# A nanobody against a Rhodococcus pyridoxamine 5'-phosphate oxidase family protein

The surface covered by this nanobody combined a helix, neighboring beta strands and short loops, mixing hydrophobic side chains with charges of both signs. It belonged to a pyridoxamine 5'-phosphate oxidase family protein from Rhodococcus. All structures and binding effects described here were computed by a prediction model, not measured at the bench.

Target sequence: MTTTAPDSVLSTAECIRLLRSVPVGRMVFTENAVPALRPVTFATVGGEVVIPTDDESFARFDGELLAFEAGDIDLITRIGWSVTAMGHATYVASADAVARFHHRNAVPWSIHPGDRHLIIDMEYVSGRHVTLIRRDGDTR

Starting nanobody: EVQLVESGGGLVQAGGSLGLSCSASGLDISKYTFGWYRQAPGKQREFVARIFYYGYTRYADTVKGRFTISRDNAKNTVYLQMNSLKPEDTAVYYCSSRYYAEEEYWGQGTLVTVSS

This is the structural model for those sequences.
Amino acid sequence: MTTTAPDSVLSTAECIRLLRSVPVGRMVFTENAVPALRPVTFATVGGEVVIPTDDESFARFDGELLAFEAGDIDLITRIGWSVTAMGHATYVASADAVARFHHRNAVPWSIHPGDRHLIIDMEYVSGRHVTLIRRDGDTR
Amino acid sequence: EVQLVESGGGLVQAGGSLGLSCSASGLDISKYTFGWYRQAPGKQREFVARIFYYGYTRYADTVKGRFTISRDNAKNTVYLQMNSLKPEDTAVYYCSSRYYAEEEYWGQGTLVTVSS
Repeated sequence: MTTTAPDSVLSTAECIRLLRSVPVGRMVFTENAVPALRPVTFATVGGEVVIPTDDESFARFDGELLAFEAGDIDLITRIGWSVTAMGHATYVASADAVARFHHRNAVPWSIHPGDRHLIIDMEYVSGRHVTLIRRDGDTR
Repeated sequence: EVQLVESGGGLVQAGGSLGLSCSASGLDISKYTFGWYRQAPGKQREFVARIFYYGYTRYADTVKGRFTISRDNAKNTVYLQMNSLKPEDTAVYYCSSRYYAEEEYWGQGTLVTVSS
């Protein structure tokens, strides 16, 4: 299916706007030299990706270089976007630090201040408008 | 107008210590994330340390355990304490600040020379 210019590279501002438009994404990391992916609730605030968690196992990610992806691709047209952010993560378990984070930012209510936060600094951000290949007979 | 002014650079022998200061004017440091970066001659600028507005810190692996970033909100000043200095630490050190995704303000830099 032919659409707008395929593989259009999004500006940083467009990437951030798109990330703010969805509440879920995928955290990408390396575990025992094998890539792993974990779906998470998130928000984009203050130049960071914020992942609420009550799971202490996320402490292992403190200081680690992680990637994060979110996207929205229409199932019928196979057109949409994907944004990847990459940066070092900070595991924030201090109630005072979480409170300072919430006080400074307009944090969506879906990110509860009582939870611990994994915060990924968006050191690198890239995104694309995407068009996926459709097979004959799928065009209805 | 926002200004960041580094001070405290100089010549020090290997194994010694040196404290850098970054005095800020025109912004409230308690609301900003601050970083220290360094650039040796002929090399790319590299990350050294960061203190987030929410109080957490992060360090480059090459300085972890030797350098400490801190801030004094009353003095509107960010610090970098450098211990166990090595000749490889020789560089111009820059203070930077950001509110959102990218560093908005940079200091002019202060030279640190570590002699063997």

Residues are numbered sequentially along each chain, without an antibody numbering scheme. Every trial altered the current lead, initially the starting nanobody, and was compared with it.

## The binding loops across the strands and helix

Trial 1, Gly55Tyr + Arg98Asn, ranked far lower than the current lead. In the binder, CDR2's Gly55 had only grazed target Arg100, while CDR3's Arg98 had formed a salt bridge with target Asp121. The variant could not be placed reliably on the target. Asparagine lacks arginine's charge and reach, and tyrosine may have strained a loop that relied on glycine's flexibility.

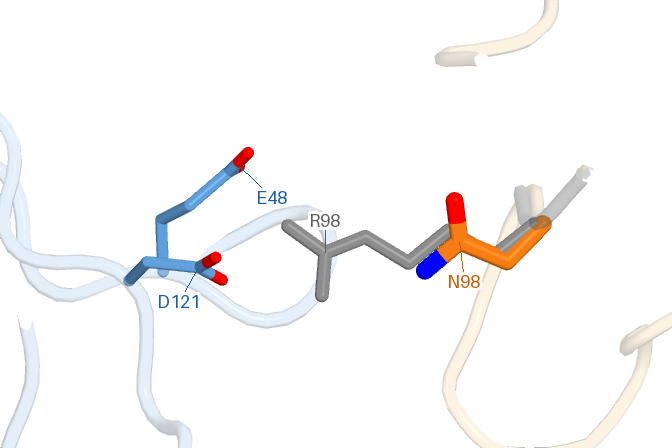
Arg98Asn is overlaid on the earlier pose near target Glu48 and Asp121, with the old side chain gray, the new one orange and target residues blue. These views use one predicted model apiece and draw its polar contacts as dashes; the text goes by what most predictions agree on, which may be fewer bonds.

Tyr99Arg + Glu102Thr, both in CDR3, underperformed badly in silico in trial 2. Binder Tyr99 had rested against target Arg104 and hydrogen-bonded to it through the backbone, whereas binder Glu102 had no consistent partner. No dependable binding geometry emerged, perhaps because the new arginine brought one positive charge up against another.

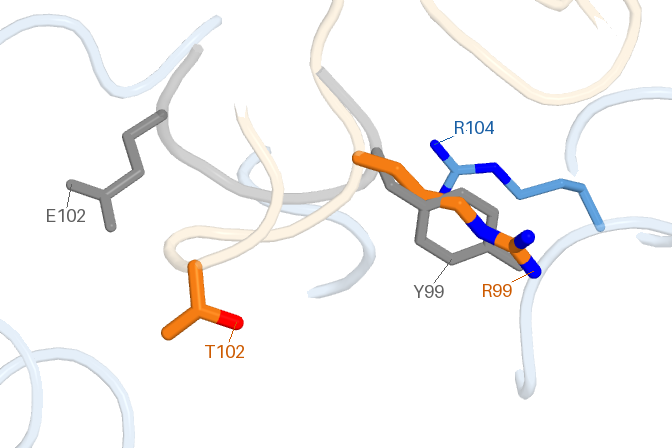
Tyr99Arg + Glu102Thr is overlaid on the earlier pose beside target Arg104.

In trial 3, Tyr53Trp + Tyr56Ile + Arg98Lys was predicted to diminish binding sharply. Binder Tyr53, in CDR2, had lain against the target's helical Phe101 and Arg104 and hydrogen-bonded to Asn105. Nearby Tyr56 had covered target Thr90, Val92, Ser94 and Ala97, with hydrogen bonds to the backbone of Ala93 and Ser94. Neither new side chain offered a hydroxyl, and lysine shortened the reach toward target Asp121. Any of these might explain the uncertain placement.

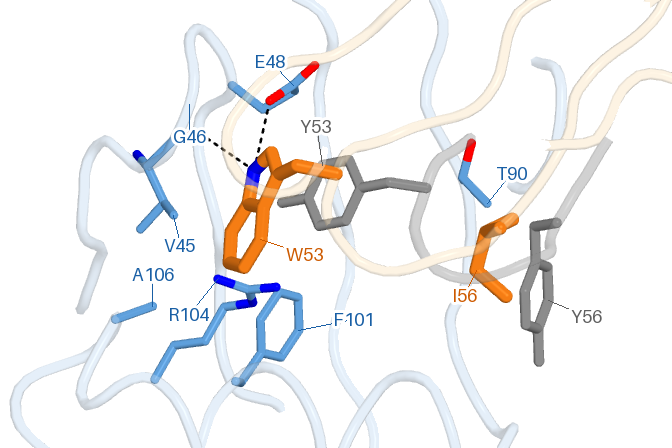
Tyr53Trp + Tyr56Ile is shown with target residues including Glu48, Thr90, Phe101 and Arg104.

## The edges of the site, from Thr12 to Arg104

Trial 4 introduced Phe52His + Ala101Ile, which ranked higher and became the current lead. In CDR2, binder Phe52 had merely brushed target Glu48, Thr90 and Asp121; histidine hydrogen-bonded to Asp121. In CDR3, Ala101 had hardly reached the target, but isoleucine nestled against its Thr12, Ile16, Met122 and Val125. Binder Glu102 also met target Thr12, while Arg98 lost its salt bridge. Filling a largely hydrophobic patch plausibly helped, although the histidine may have contributed too.

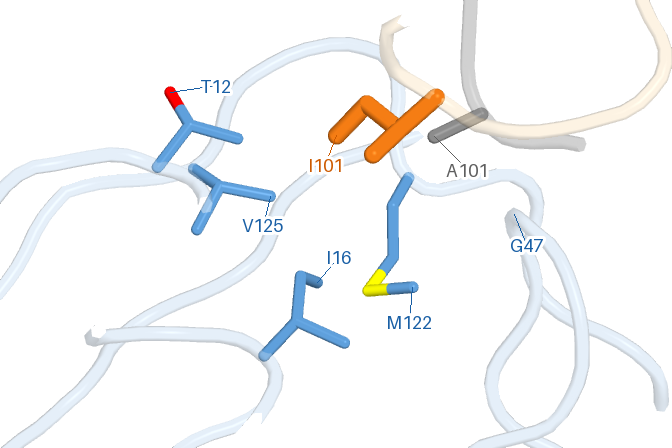
Ala101Ile is shown among target Thr12, Ile16, Gly47, Met122 and Val125.

The CDR1 replacements of trial 5, Asp28Ile + Ile29Phe + Lys31Asp, outperformed the current lead in silico and were carried forward. Binder positions 28 and 29 made no lasting target contact before or after. Asp31 preserved the lysine's backbone hydrogen bond to target Arg104 and additionally leaned against that residue, while binder Glu102 gained a hydrogen bond to target Thr12. A negative charge probably suited this arginine-bearing helix better than a positive one, though its contribution was not isolated.

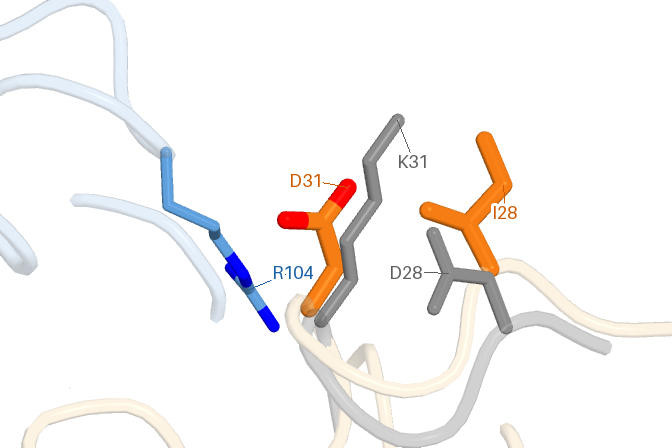
Lys31Asp + Asp28Ile is shown with target Arg104.

Tyr53Glu + Ile101Leu made the nanobody much less likely to bind, by the model, in trial 6. Binder Tyr53 by then also touched and hydrogen-bonded to target Glu48, and binder Ile101 lay against target Thr12, Met122 and Val125. The variant had no trustworthy docked position. Glutamate removed the ring and may have repelled Glu48, while leucine's different branching may have fitted less well.

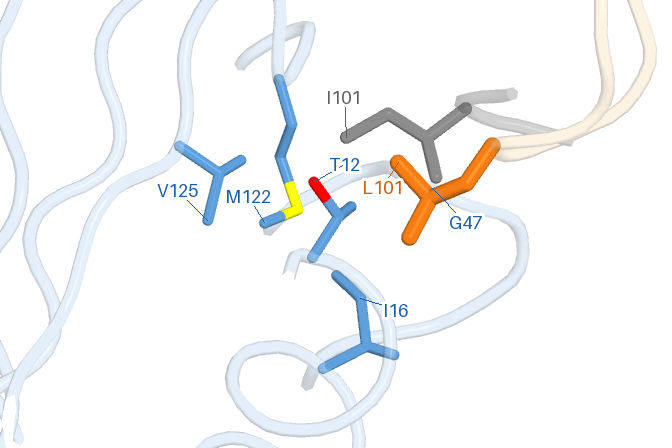
Ile101Leu is overlaid on the earlier pose among target Thr12, Ile16, Gly47, Met122 and Val125.

## The strand face and its neighboring loops

Trial 7 combined Tyr56Ser + Arg58Lys + Arg98Asn and ranked far lower. Binder Arg58, in CDR2, had rested on target His88 and formed a salt bridge with Glu123, and binder Arg98 had hydrogen-bonded to the backbone of target Met122. The model could not settle on a complex. Serine was probably too short to substitute for Tyr56, and lysine kept the charge but lost arginine's flat, hydrogen-bonding end.

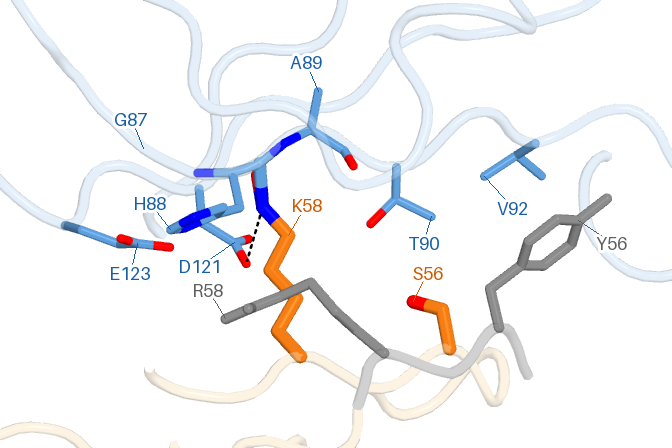
Tyr56Ser + Arg58Lys is shown with target residues including His88, Thr90, Val92 and Glu123.

A steep drop in predicted binding followed Tyr53His + Tyr54Ile + Glu102Thr in trial 8. Binder Tyr54 had occupied a mostly hydrophobic patch formed by target Thr90, Val92, Ala97, Phe101 and Ile119, and binder Glu102 had hydrogen-bonded to target Thr12. The variant's placement was unreliable. Shrinking two adjacent tyrosines may have left the junction of helix and strands poorly filled.

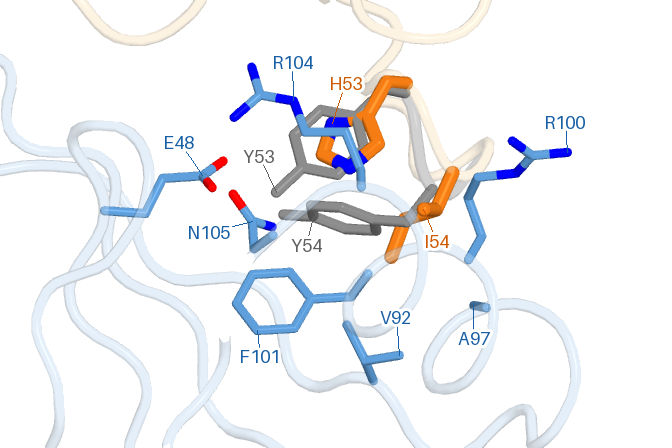
Tyr54Ile + Tyr53His is overlaid on the earlier pose near target Glu48, Val92, Ala97, Phe101 and Arg104.

With His52Ala + Tyr100Gly, trial 9 was more likely to bind, by the model, and became the current lead. Binder His52 had retained only faint contacts, and alanine made no steady ones. Binder Tyr100 had lain against target Gly46, whereas glycine just skimmed Gly46, Gly47 and Arg104. Also lost were binder Arg50's salt bridge to target Glu123, Tyr99's backbone bond to target Arg104, and Ile101's contact with target Thr12. The contacts did not explain the gain; smaller side chains may have let the loops settle more comfortably.

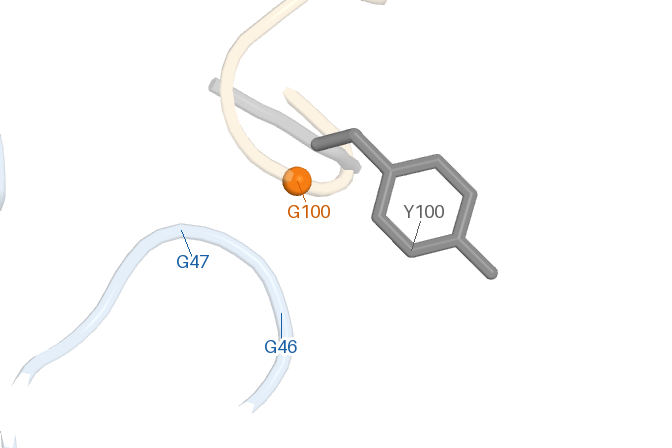
Tyr100Gly is shown beside target Gly46 and Gly47.

Trial 10, Tyr56Thr + Tyr99Asp, underperformed heavily in silico. Binder Tyr56 had still gripped the target's Ala93–Ser94 loop, and binder Tyr99 had still rested on target Arg104. No convincing complex was predicted. Threonine likely could not span the tyrosine's distance, and any attraction between aspartate and Arg104 was apparently insufficient to offset losing both rings.

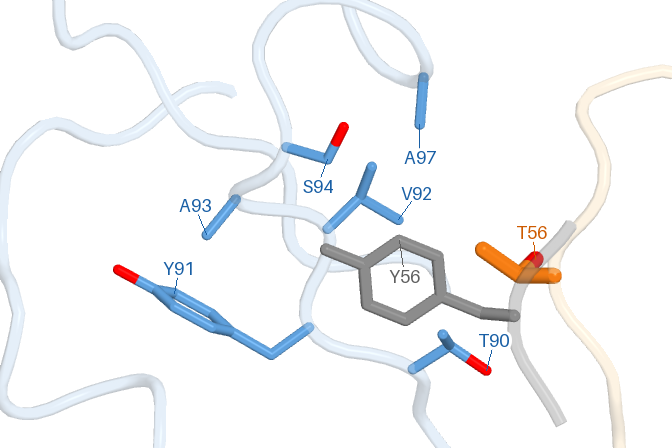
Tyr56Thr is shown with target Thr90, Val92, Ala93, Ser94 and Ala97.

Arg58Asn + Arg98Tyr ranked far below the current lead in trial 11, leaving the docking uncertain. Binder Arg98 no longer had a stable target partner, but Arg58 had still engaged target His88 and Glu123. Losing that salt bridge was the more direct explanation, although tyrosine could also have reshaped CDR3.

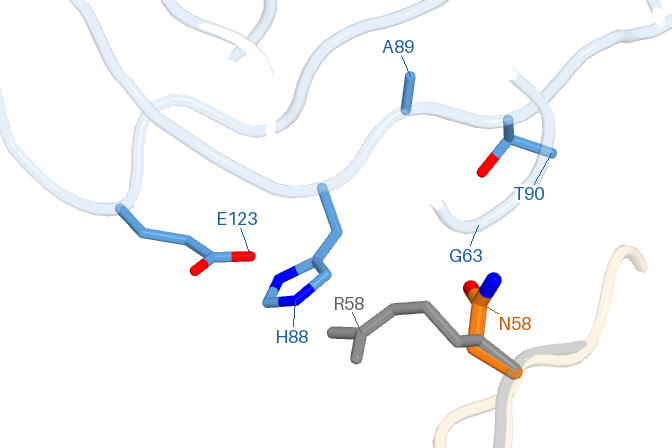
Arg58Asn is overlaid on the earlier pose near target His88, Thr90 and Glu123.

In trial 12, Tyr56Phe + Ile101Ala was predicted to diminish binding greatly. Phenylalanine kept the ring but lacked the hydroxyl available for bonding to the target's Ala93–Ser94 backbone. Alanine removed the bulk that had met target Ile16, Gly47 and Met122. The model found no reliable arrangement; since the starting nanobody had docked with Ala101, the missing hydroxyl was a reasonable suspect, though not tested alone.

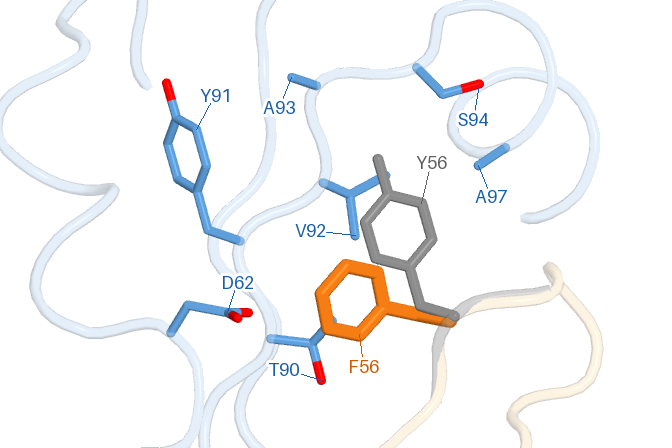
Tyr56Phe is overlaid on the earlier pose near target Thr90, Val92, Ala93, Ser94 and Ala97.

## The charged patches and the residues between them

Arg50Gln + Arg58Gly left trial 13 far less likely to bind, by the model. Binder Arg50, in CDR2, had hydrogen-bonded to target Thr90 and paired with Asp121, alongside Arg58's bridge to target Glu123. Neutralizing both arginines removed the counterparts to these acidic residues, which probably explained why the variant lacked a well-defined position.

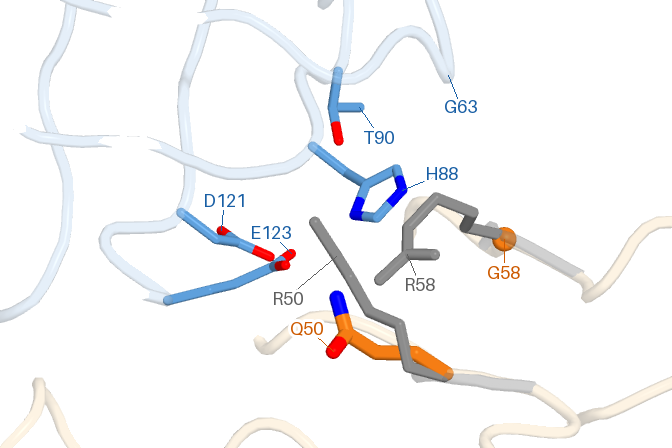
Arg50Gln + Arg58Gly is overlaid on the earlier pose near target His88, Thr90, Asp121 and Glu123.

Trial 14, Asp31Asn + Glu102Pro, ranked much lower. In the current lead, binder Asp31 had formed a salt bridge with target Arg100. Asparagine kept the contacts with target Arg104 but lost that bridge. Proline gave up Glu102's light touch on target Thr12, while binder Tyr99 regained its backbone bond to Arg104. The missing charge likely mattered, although proline may also have constrained CDR3.

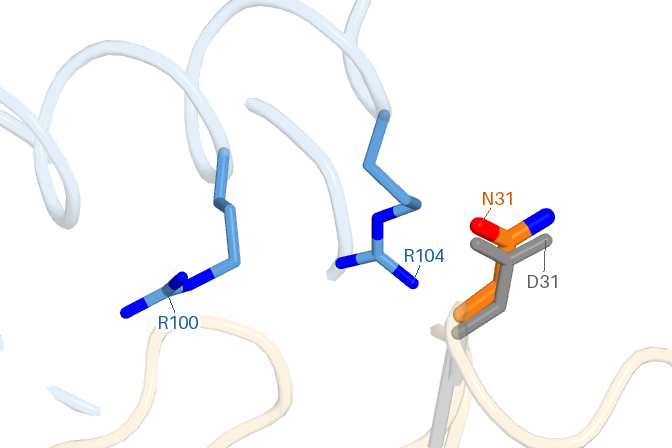
Asp31Asn is shown with target Arg100 and Arg104.

Tyr53His + Tyr56Ser underperformed by a wide margin in silico in trial 15, and could not be docked with confidence. Binder Tyr53 had linked target Glu48 and Asn105, while Tyr56 had reached the target's Ala93–Ser94 loop. Both replacements could still hydrogen-bond, suggesting that polarity without tyrosine's length and surface was not enough.

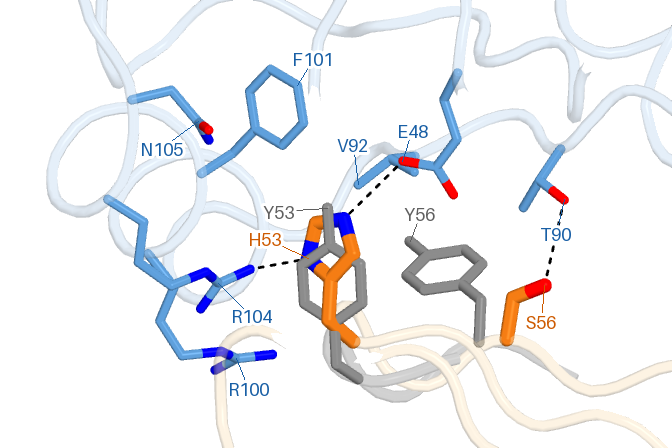
Tyr53His + Tyr56Ser is shown with target residues including Glu48, Thr90, Val92, Phe101, Arg104 and Asn105.

## What the target asks of a binder

The best design came from trial 9 and carried Asp28Ile + Ile29Phe + Lys31Asp + Phe52Ala + Tyr100Gly + Ala101Ile. It ranked far higher than the starting nanobody, with a confidently predicted interface.

Final nanobody: EVQLVESGGGLVQAGGSLGLSCSASGLIFSDYTFGWYRQAPGKQREFVARIAYYGYTRYADTVKGRFTISRDNAKNTVYLQMNSLKPEDTAVYYCSSRYGIEEEYWGQGTLVTVSS

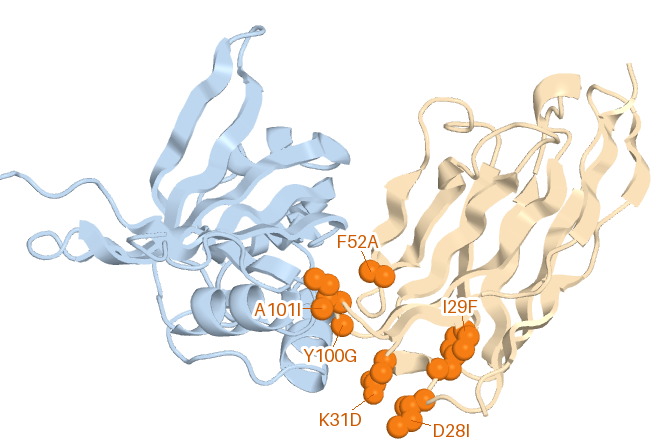
The whole final complex is shown with the target pale blue, the binder pale orange and side chains differing from the start as orange spheres.

The predictions favored a core of CDR2 tyrosines: Tyr53 between target Glu48 and the helix, Tyr54 in the hydrophobic patch around target Val92, Phe101 and Ile119, and Tyr56 bonding to the target's Ala93–Ser94 backbone. They also favored matched charges, with binder Arg50 and Arg58 facing target Asp121 and Glu123, and binder Asp31 facing target Arg100. In CDR3, the preferred design placed Tyr99 against target Arg104 and a branched hydrophobic residue, Ile101, against target Ile16 and Met122. Small side chains sufficed at binder positions 52 and 100.

The changes to avoid, by these predictions, were replacing the interface tyrosines, even with other aromatics, neutralizing the paired charges, and placing like charges together. Because replacements always came in groups, these preferences remained inferences about individual positions.